Target: copper-binding protein from Pseudomonas aeruginosa.

Target sequence: MKTRYLYATLLLALTFGAQAETMPGMAMEDMQTQQAAATATAEGTVKAIAPDRASITVAHGAVPTLRWPPMTMRFKITPEQSHGLTVGDRVTFDFRVDAGAASIVAIRRQ

Starting minibinder sequence: SNFEEAAAQAILKRELERLIRILERKKKRNAGTPEGTSIQQMIRLLERDVKNPPKPKELPIALALIAGAKALIEAN

Here is the predicted structure of the unmutated complex.
């Protein structure tokens, strides 16, 4: 039953953290509609870029769709996505939170 | 089953309450700052989920809120 998979996903996410992002054998359709992944758009200022450019820290405004207040938070990013970004840039970005990890989907300077 | 739902909700409630306790300490350290205001806002949101447990369809948003709470803890 699909309710059983929801509870298994919740338990895995809480006990094993981001390592439990997907379970083998689950149907992709169920995973996409029922997973602990949430997406949103935010605006903010780049506060730091990791030396390997695999993460950035952004002081962003509220994200009402996720019920987030304004906060400063680290996001996973790729070097390609971070190309041309510098500390102090104002950005608009789409991101995903999956099992406690936040990743940039798309980012652009304002 | 109702037993599996109750067990999952108990685990979720325990995690929410754990995060609230940590955030209360972080709030005290950040009194009078914008960070402290954001921490207080997060505490209120987590407390609402303790009182009104998320339905299965709301789990992605509830887990995203938890991720936000953990990020606030890490930053402060």
């Amino acid at each position: 039953m699909k309710t059983r998979y929801l509870y298994a996903t919740l338990l895995l996410a809480l006990t094993f953290g981001a390592q439990a992002e997907t379970m083998p054998g689950m149907a992709m359709e169920d995973m996409q509609t029922q997973q602990a992944a949430a997406t949103a758009t935010a605006e903010g200022t780049v506060k730091a870029i990791a030396p390997d450019r695999a993460s950035i820290t952004v002081a962003h405004g509220a994200v009402p769709t996720l019920r987030w207040p304004p906060m400063t938070m680290r996001f996973k990013i790729t070097p390609e996505q971070s190309h041309g970004l510098t500390v102090g840039d104002r950005v608009t970005f789409d991101f995903r939170v999956d099992a406690g990890a936040a990743s940039i989907v798309a980012i652009r300077r304002q | 089953s109702n037993f599996e739902e109750a067990a999952a909700q108990a685990i979720l409630k325990r995690e929410l309450e754990r995060l609230i306790r940590i955030l209360e300490r972080k709030k005290k350290r950040n009194a009078g700052t914008p960070e402290g205001t954001s921490i207080q806002q997060m505490i209120r949101l987590l407390e609402r989920d303790v009182k009104n447990p998320p339905k299965p369809k709301e789990l992605p948003i509830a887990l995203a809120l938890i991720a936000g709470a953990k990020a606030l803890i890490e930053a402060n």

All structures and effects on binding described here are computed predictions, not measurements.

## Variant 1

With p.Pro60Val in its third helix, the design is expected to be a stronger binder and becomes the current lead. Proline rests against target Gln35, whereas valine meets target Ala37 and Ala38. This nonpolar match probably outweighs a lost contact between binder Ala64 and target Leu66.

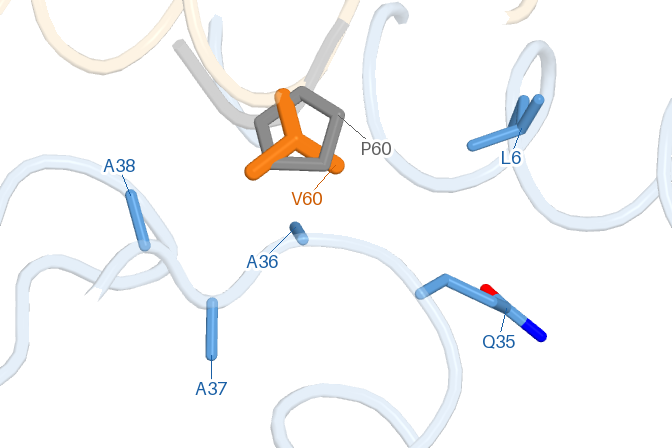
The p.Pro60Val site, with the old side chain gray, the new one orange and target residues, including Gln35, Ala37 and Ala38, blue. In every panel, a dashed line is a polar contact in that particular model; the discussion ignores those that don't recur across predictions.

## Variant 2

The helix 3 mutation p.Gly68Phe is expected to give a much weaker binder and is dropped. Glycine lightly contacts target Trp68 and Met71, perhaps leaving no room for a ring, but the variant yields no reliable pose to check this.

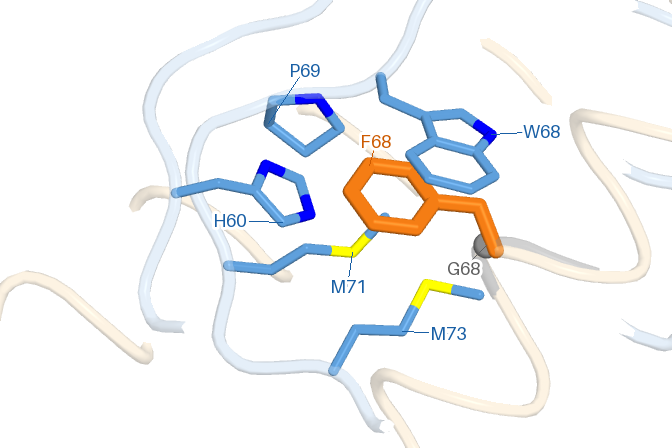
p.Gly68Phe overlaid on the earlier pose, near target Trp68 and Met71.

## Variant 3

Together, p.Ala7Arg (helix 1) and p.Arg48Asp (helix 2) are expected to make a stronger binder, and both are kept. Binder Arg7 gains a marginal contact with target Leu11, while position 48 still grazes target Arg67. Replacing a positive charge there with a negative one plausibly helps, although neither mutation is tested alone.

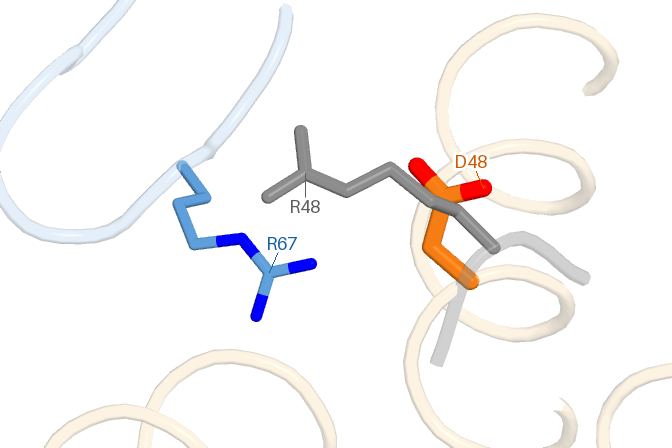
p.Arg48Asp beside target Arg67.

## Variant 4

Combining p.Asp49Glu (helix 2) with p.Ala67Ser (helix 3) is expected to produce a much weaker binder, so the current lead stands. Glutamate preserves the salt bridge to target Arg67, and serine adds a hydrogen bond to the backbone of target Gly100. However, binder Ser38 stops packing against target Pro69, and binder Leu45 loses its backbone hydrogen bond to target Arg67, suggesting that helix 2 sits less well.

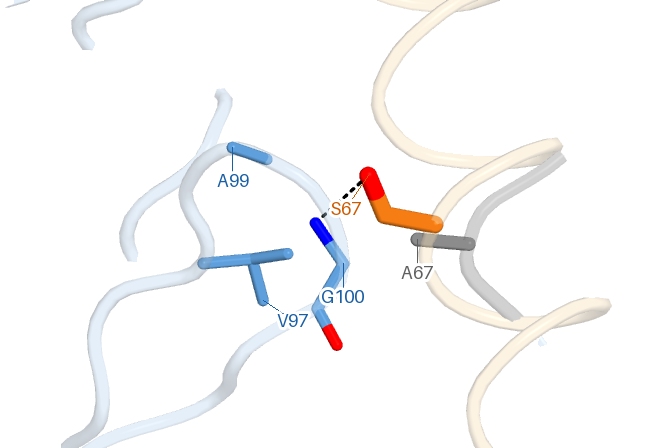
p.Ala67Ser with target Val97, Ala99 and Gly100.

## Variant 5

The helix 3 pair p.Leu63Val and p.Leu65Lys is expected to yield a weaker binder and is discarded. Valine gives up leucine's packing with target Leu10, Ala13 and Leu14. Lysine brings a positive charge beside target Arg67, which loses its bonds to binder Leu45 and Asp49. Reduced packing and repulsion could both contribute.

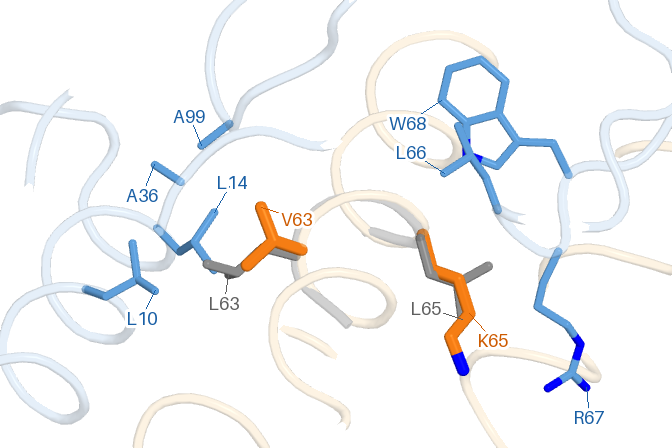
p.Leu63Val and p.Leu65Lys among target residues including Leu10, Leu14 and Arg67.

## Variant 6

Carrying p.Asp49Glu and p.Gly68Thr, this variant is expected to be a much weaker binder and is set aside. No dependable pose shows the fate of the salt bridge to target Arg67. Threonine may crowd target Trp68 and Met71 where glycine fits, but its effect is not isolated.

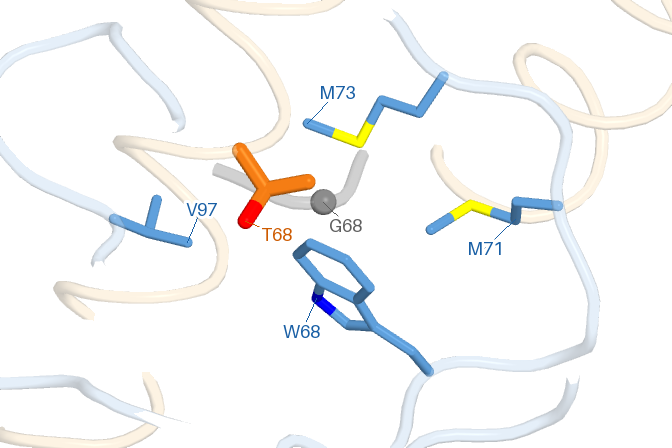
p.Gly68Thr near target Trp68, Met71 and Met73.

## Variant 7

The reversion p.Val60Pro is expected to make a much weaker binder, so valine stays. Packing across target Ala36 to Ala38 dwindles to glancing contacts, and the pose shifts. This agrees with variant 1 and suggests that valine fits the alanine patch better.

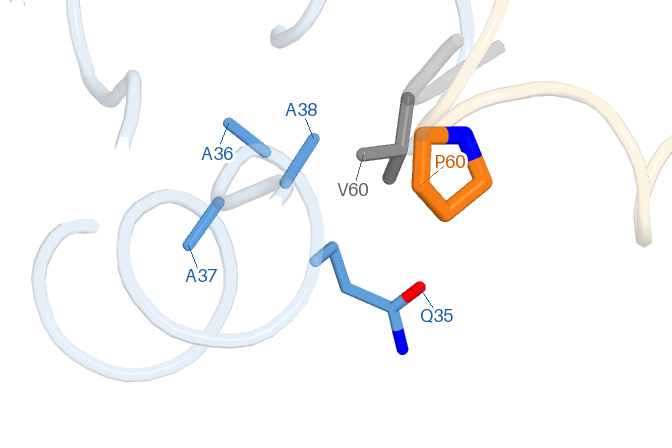
p.Val60Pro alongside target Gln35 to Ala38.

## Variant 8

With p.Leu59Phe and p.Ala67Val in helix 3, a stronger binder is expected, and this becomes the current lead. Phenylalanine retains leucine's contacts with target Leu6, Tyr7 and Leu10. Valine packs against target Val97, which alanine only brushes. Added hydrophobic surface is a likely reason, though the share of each mutation is unknown.

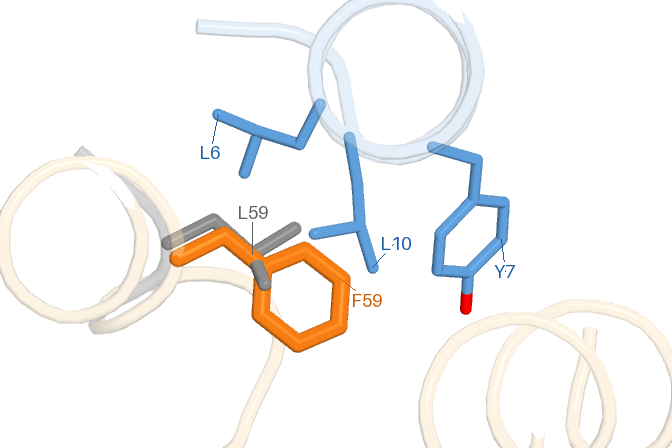
p.Leu59Phe with target Leu6, Tyr7 and Leu10.

## Variant 9

Introducing p.Asp49Gln and p.Leu63Ala is expected to give a weaker binder, and neither is kept. Neutral glutamine forfeits the salt bridge to target Arg67, while alanine loses most of leucine's packing with target Thr9, Leu10 and Ala13. New contacts elsewhere apparently fail to compensate.

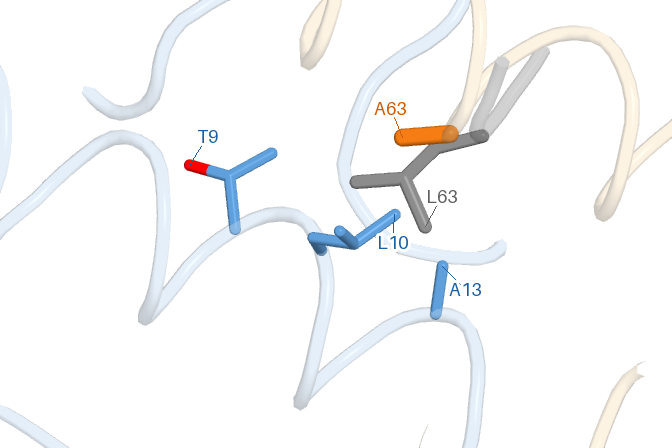
p.Leu63Ala with target Thr9, Leu10 and Ala13.

## Variant 10

The variant with p.Phe59Leu and p.Val60Ile is expected to be a comparable binder and is not adopted. Leucine keeps target Tyr7 but loses Leu6 and Leu10, and isoleucine keeps target Ala38 but loses Ala37. These conservative hydrophobic swaps appear tolerated, at least together.

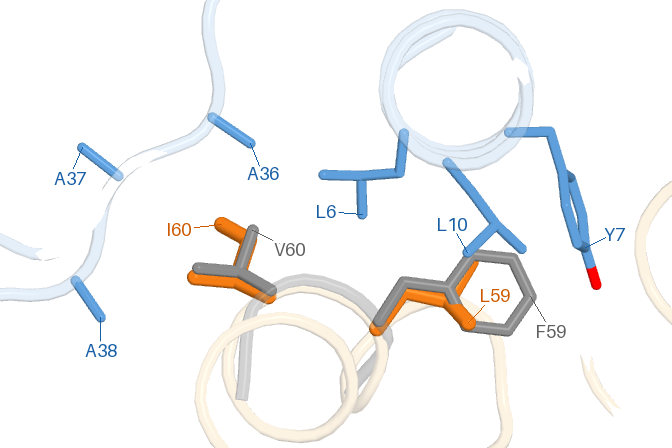
p.Phe59Leu and p.Val60Ile near target Leu6, Tyr7, Leu10 and Ala36 to Ala38.

## Variant 11

On its own, p.Asp49Glu is expected to make a weaker binder, so aspartate remains. The salt bridge to target Arg67 survives, but that arginine again loses its backbone hydrogen bond with binder Leu45. The longer acid may hold the arginine less favorably, and probably contributes to the results of variants 4 and 6.

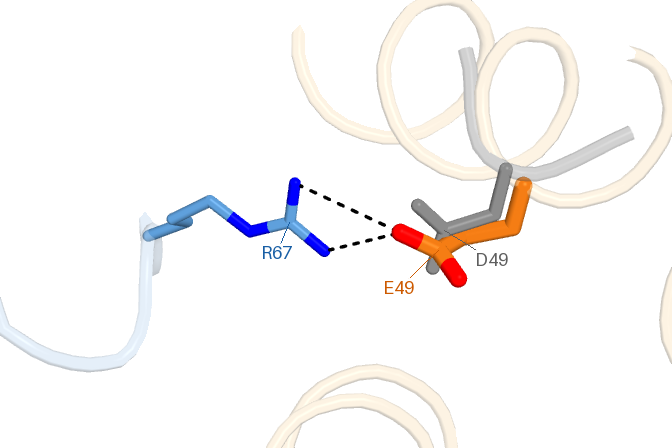
p.Asp49Glu beside target Arg67.

## Variant 12

At the binder's N-terminus, p.Ser1Trp is expected to give a weaker binder and is dropped. Serine only grazes target Tyr7, and tryptophan finds no stable partner. The contacts do not explain the result.

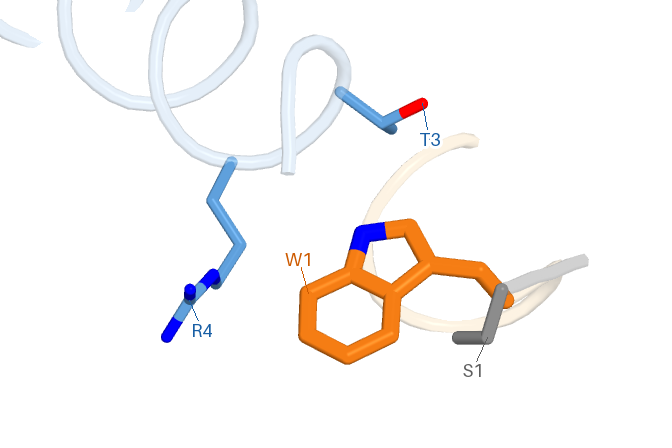
p.Ser1Trp with target Thr3 and Arg4.

## Variant 13

With p.Val67Met, the design is expected to be a weaker binder, and valine is retained. Methionine keeps the contact with target Val97 and also reaches target Met73 and Gly100 to Ala102, while binder Leu63 loses target Ala13. Despite its wider reach, the long, flexible side chain may fit less well than compact valine.

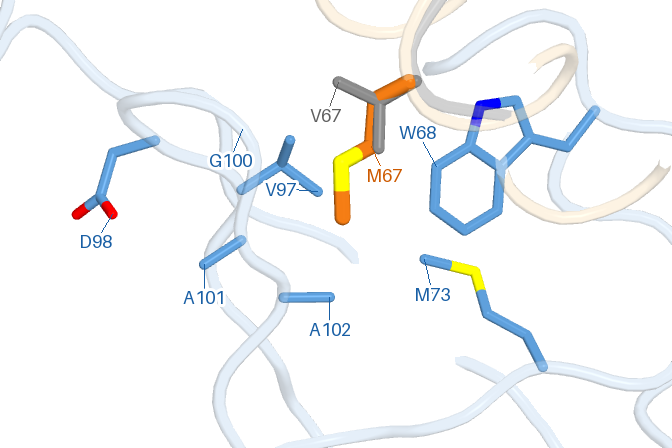
p.Val67Met among target Met73, Val97 and Gly100 to Ala102.

## Variant 14

Pairing p.Leu12Phe (helix 1) with p.Phe59Val is expected to produce a much weaker binder, and both are discarded. In the current lead, both positions contact target Leu10, and binder Phe59 also meets target Leu6 and Tyr7. Resizing them may disrupt this cluster, but no reliable pose is available to show it.

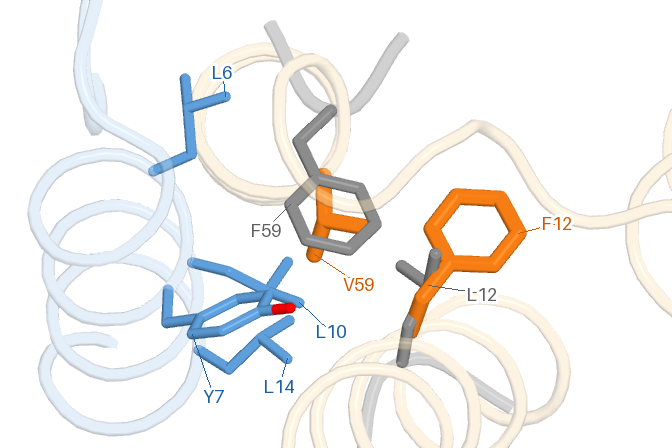
p.Leu12Phe and p.Phe59Val overlaid on the earlier pose, with target Leu6, Tyr7, Leu10 and Leu14.

## Variant 15

The mutations p.Glu4Ala (helix 1) and p.Leu45Ala (helix 2) are expected to make a stronger binder, which becomes the current lead. Position 4 loses its contact with target Tyr7, and position 45 gives up its hydrogen bond and most packing with target Arg67. The pose shifts, shedding further contacts with the target's N-terminal segment while binder Val67 gains target Gly100. These changes, mostly losses, do not readily explain the improvement.

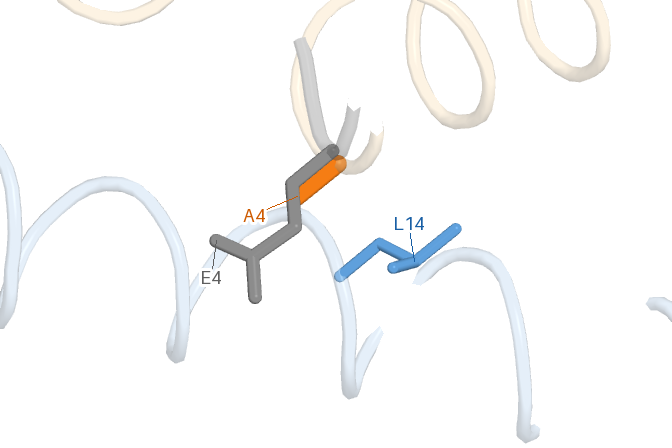
p.Glu4Ala near target Leu14, with the old binder overlaid on the new pose.

## Variant 16

With p.Ile61Glu and p.Leu72Val in helix 3, a binder of similar strength is expected, and the current lead stands. Glutamate loses isoleucine's faint contacts around target Leu66, while valine, like leucine, rests on target Met71 despite a shifted pose. Preserving that hydrophobic contact may be sufficient.

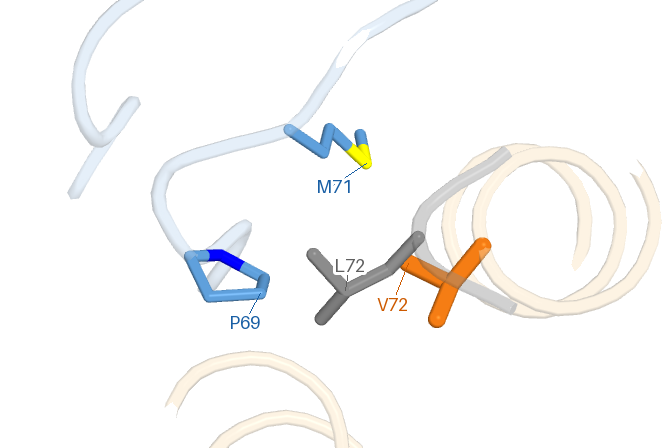
p.Leu72Val with target Pro69 and Met71.

## Variant 17

The helix 1 mutations p.Ala8Tyr and p.Arg14Trp are expected to leave the binder about as strong, and are not kept. The pose shifts, but neither position steadily contacts the target before or after, which probably explains why the rings add nothing.

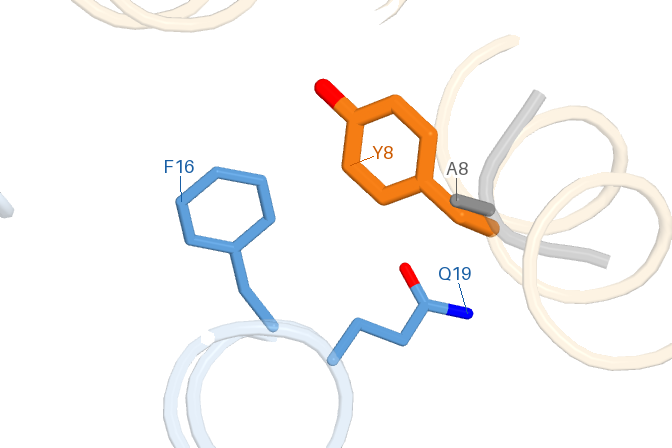
p.Ala8Tyr with target Phe16 and Gln19, the old binder overlaid on the new pose.

## Variant 18

Combining p.Gln41Asp (helix 2) and p.Phe59Gln is expected to give a much weaker binder, so neither is carried forward. The binder adopts a different pose, and position 41 loses its packing against target Pro69. Position 59 has no steady target contact in either the current lead or this variant, but a polar residue there could still matter indirectly.

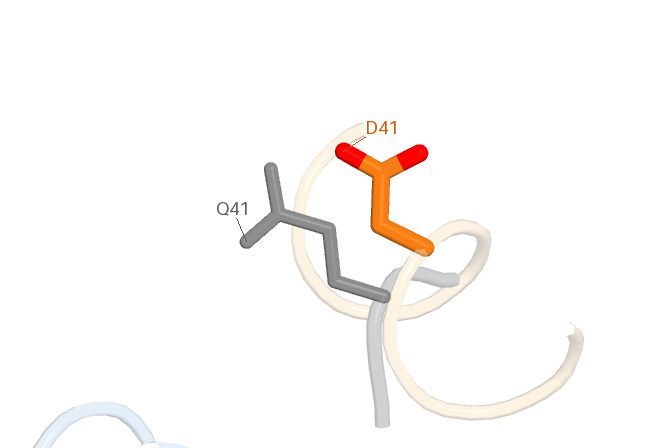
p.Gln41Asp, with the old binder overlaid on the new pose and no target residue close enough to draw.

## Variant 19

The helix 3 charge reversal p.Glu74Lys is expected to yield an equally strong binder and is not adopted. Glutamate only skims target Arg74, and lysine places a like charge near it as the pose shifts. This pairing seems to contribute little.

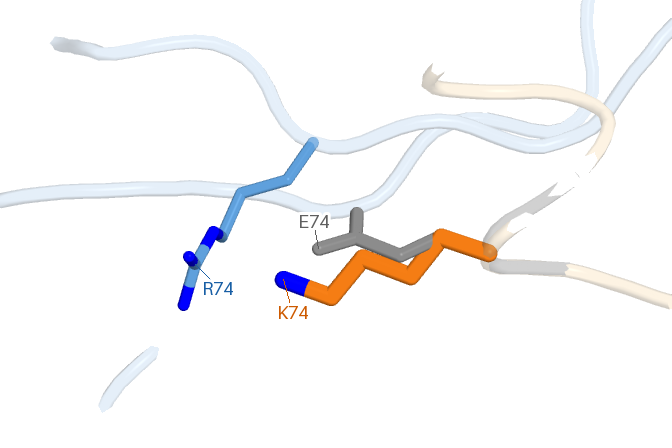
p.Glu74Lys beside target Arg74, with the old binder overlaid on the new pose.

## Final design and target preferences

Variant 15 is the best design overall and is expected to be a much stronger binder than the start, with a confidently predicted interface. It carries p.Glu4Ala, p.Ala7Arg, p.Leu45Ala, p.Arg48Asp, p.Leu59Phe, p.Pro60Val and p.Ala67Val.

Final sequence: SNFAEARAQAILKRELERLIRILERKKKRNAGTPEGTSIQQMIRALEDDVKNPPKPKEFVIALALIVGAKALIEAN

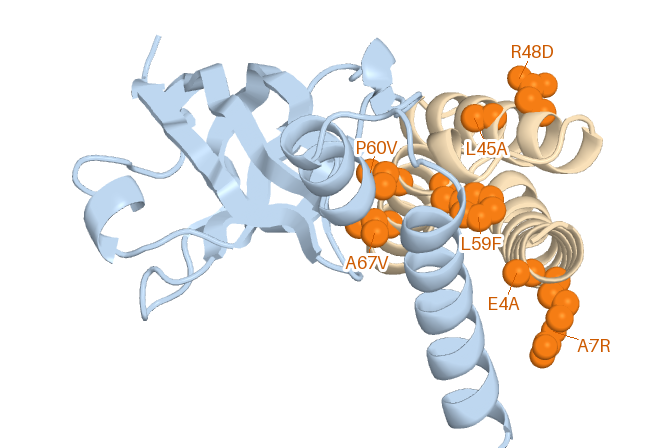
The final complex, with the target pale blue, the binder pale orange and side chains that differ from the start as orange spheres.

Binder helices 2 and 3 carry the modelled interface. On helix 2, Ser38, Gln41 and Met42 pack against target Pro69, Ser38 hydrogen-bonds to the backbone of target Pro70, and Asp49 pairs with target Arg67. On helix 3, Val60 meets target Ala37 and Ala38, Leu63 target Thr15, and Leu65 target Arg67. Binder Ala64 forms a backbone hydrogen bond with target Trp68 and joins binder Val67 against target Val97, while binder Ala71 and Leu72 cover target Met73 and Met71.

In the binder, the predictions favor compact hydrophobic side chains at positions 60 and 67, particularly valine, along with aspartate at 49 and glycine at 68. Paired mutations more tentatively support aspartate at 48, glutamine at 41 and leucine at 63 and 65. The predictions disfavor proline at 60, methionine at 67, glutamate at 49, bulk at 68, tryptophan at 1 and, probably, positive charge near target Arg67.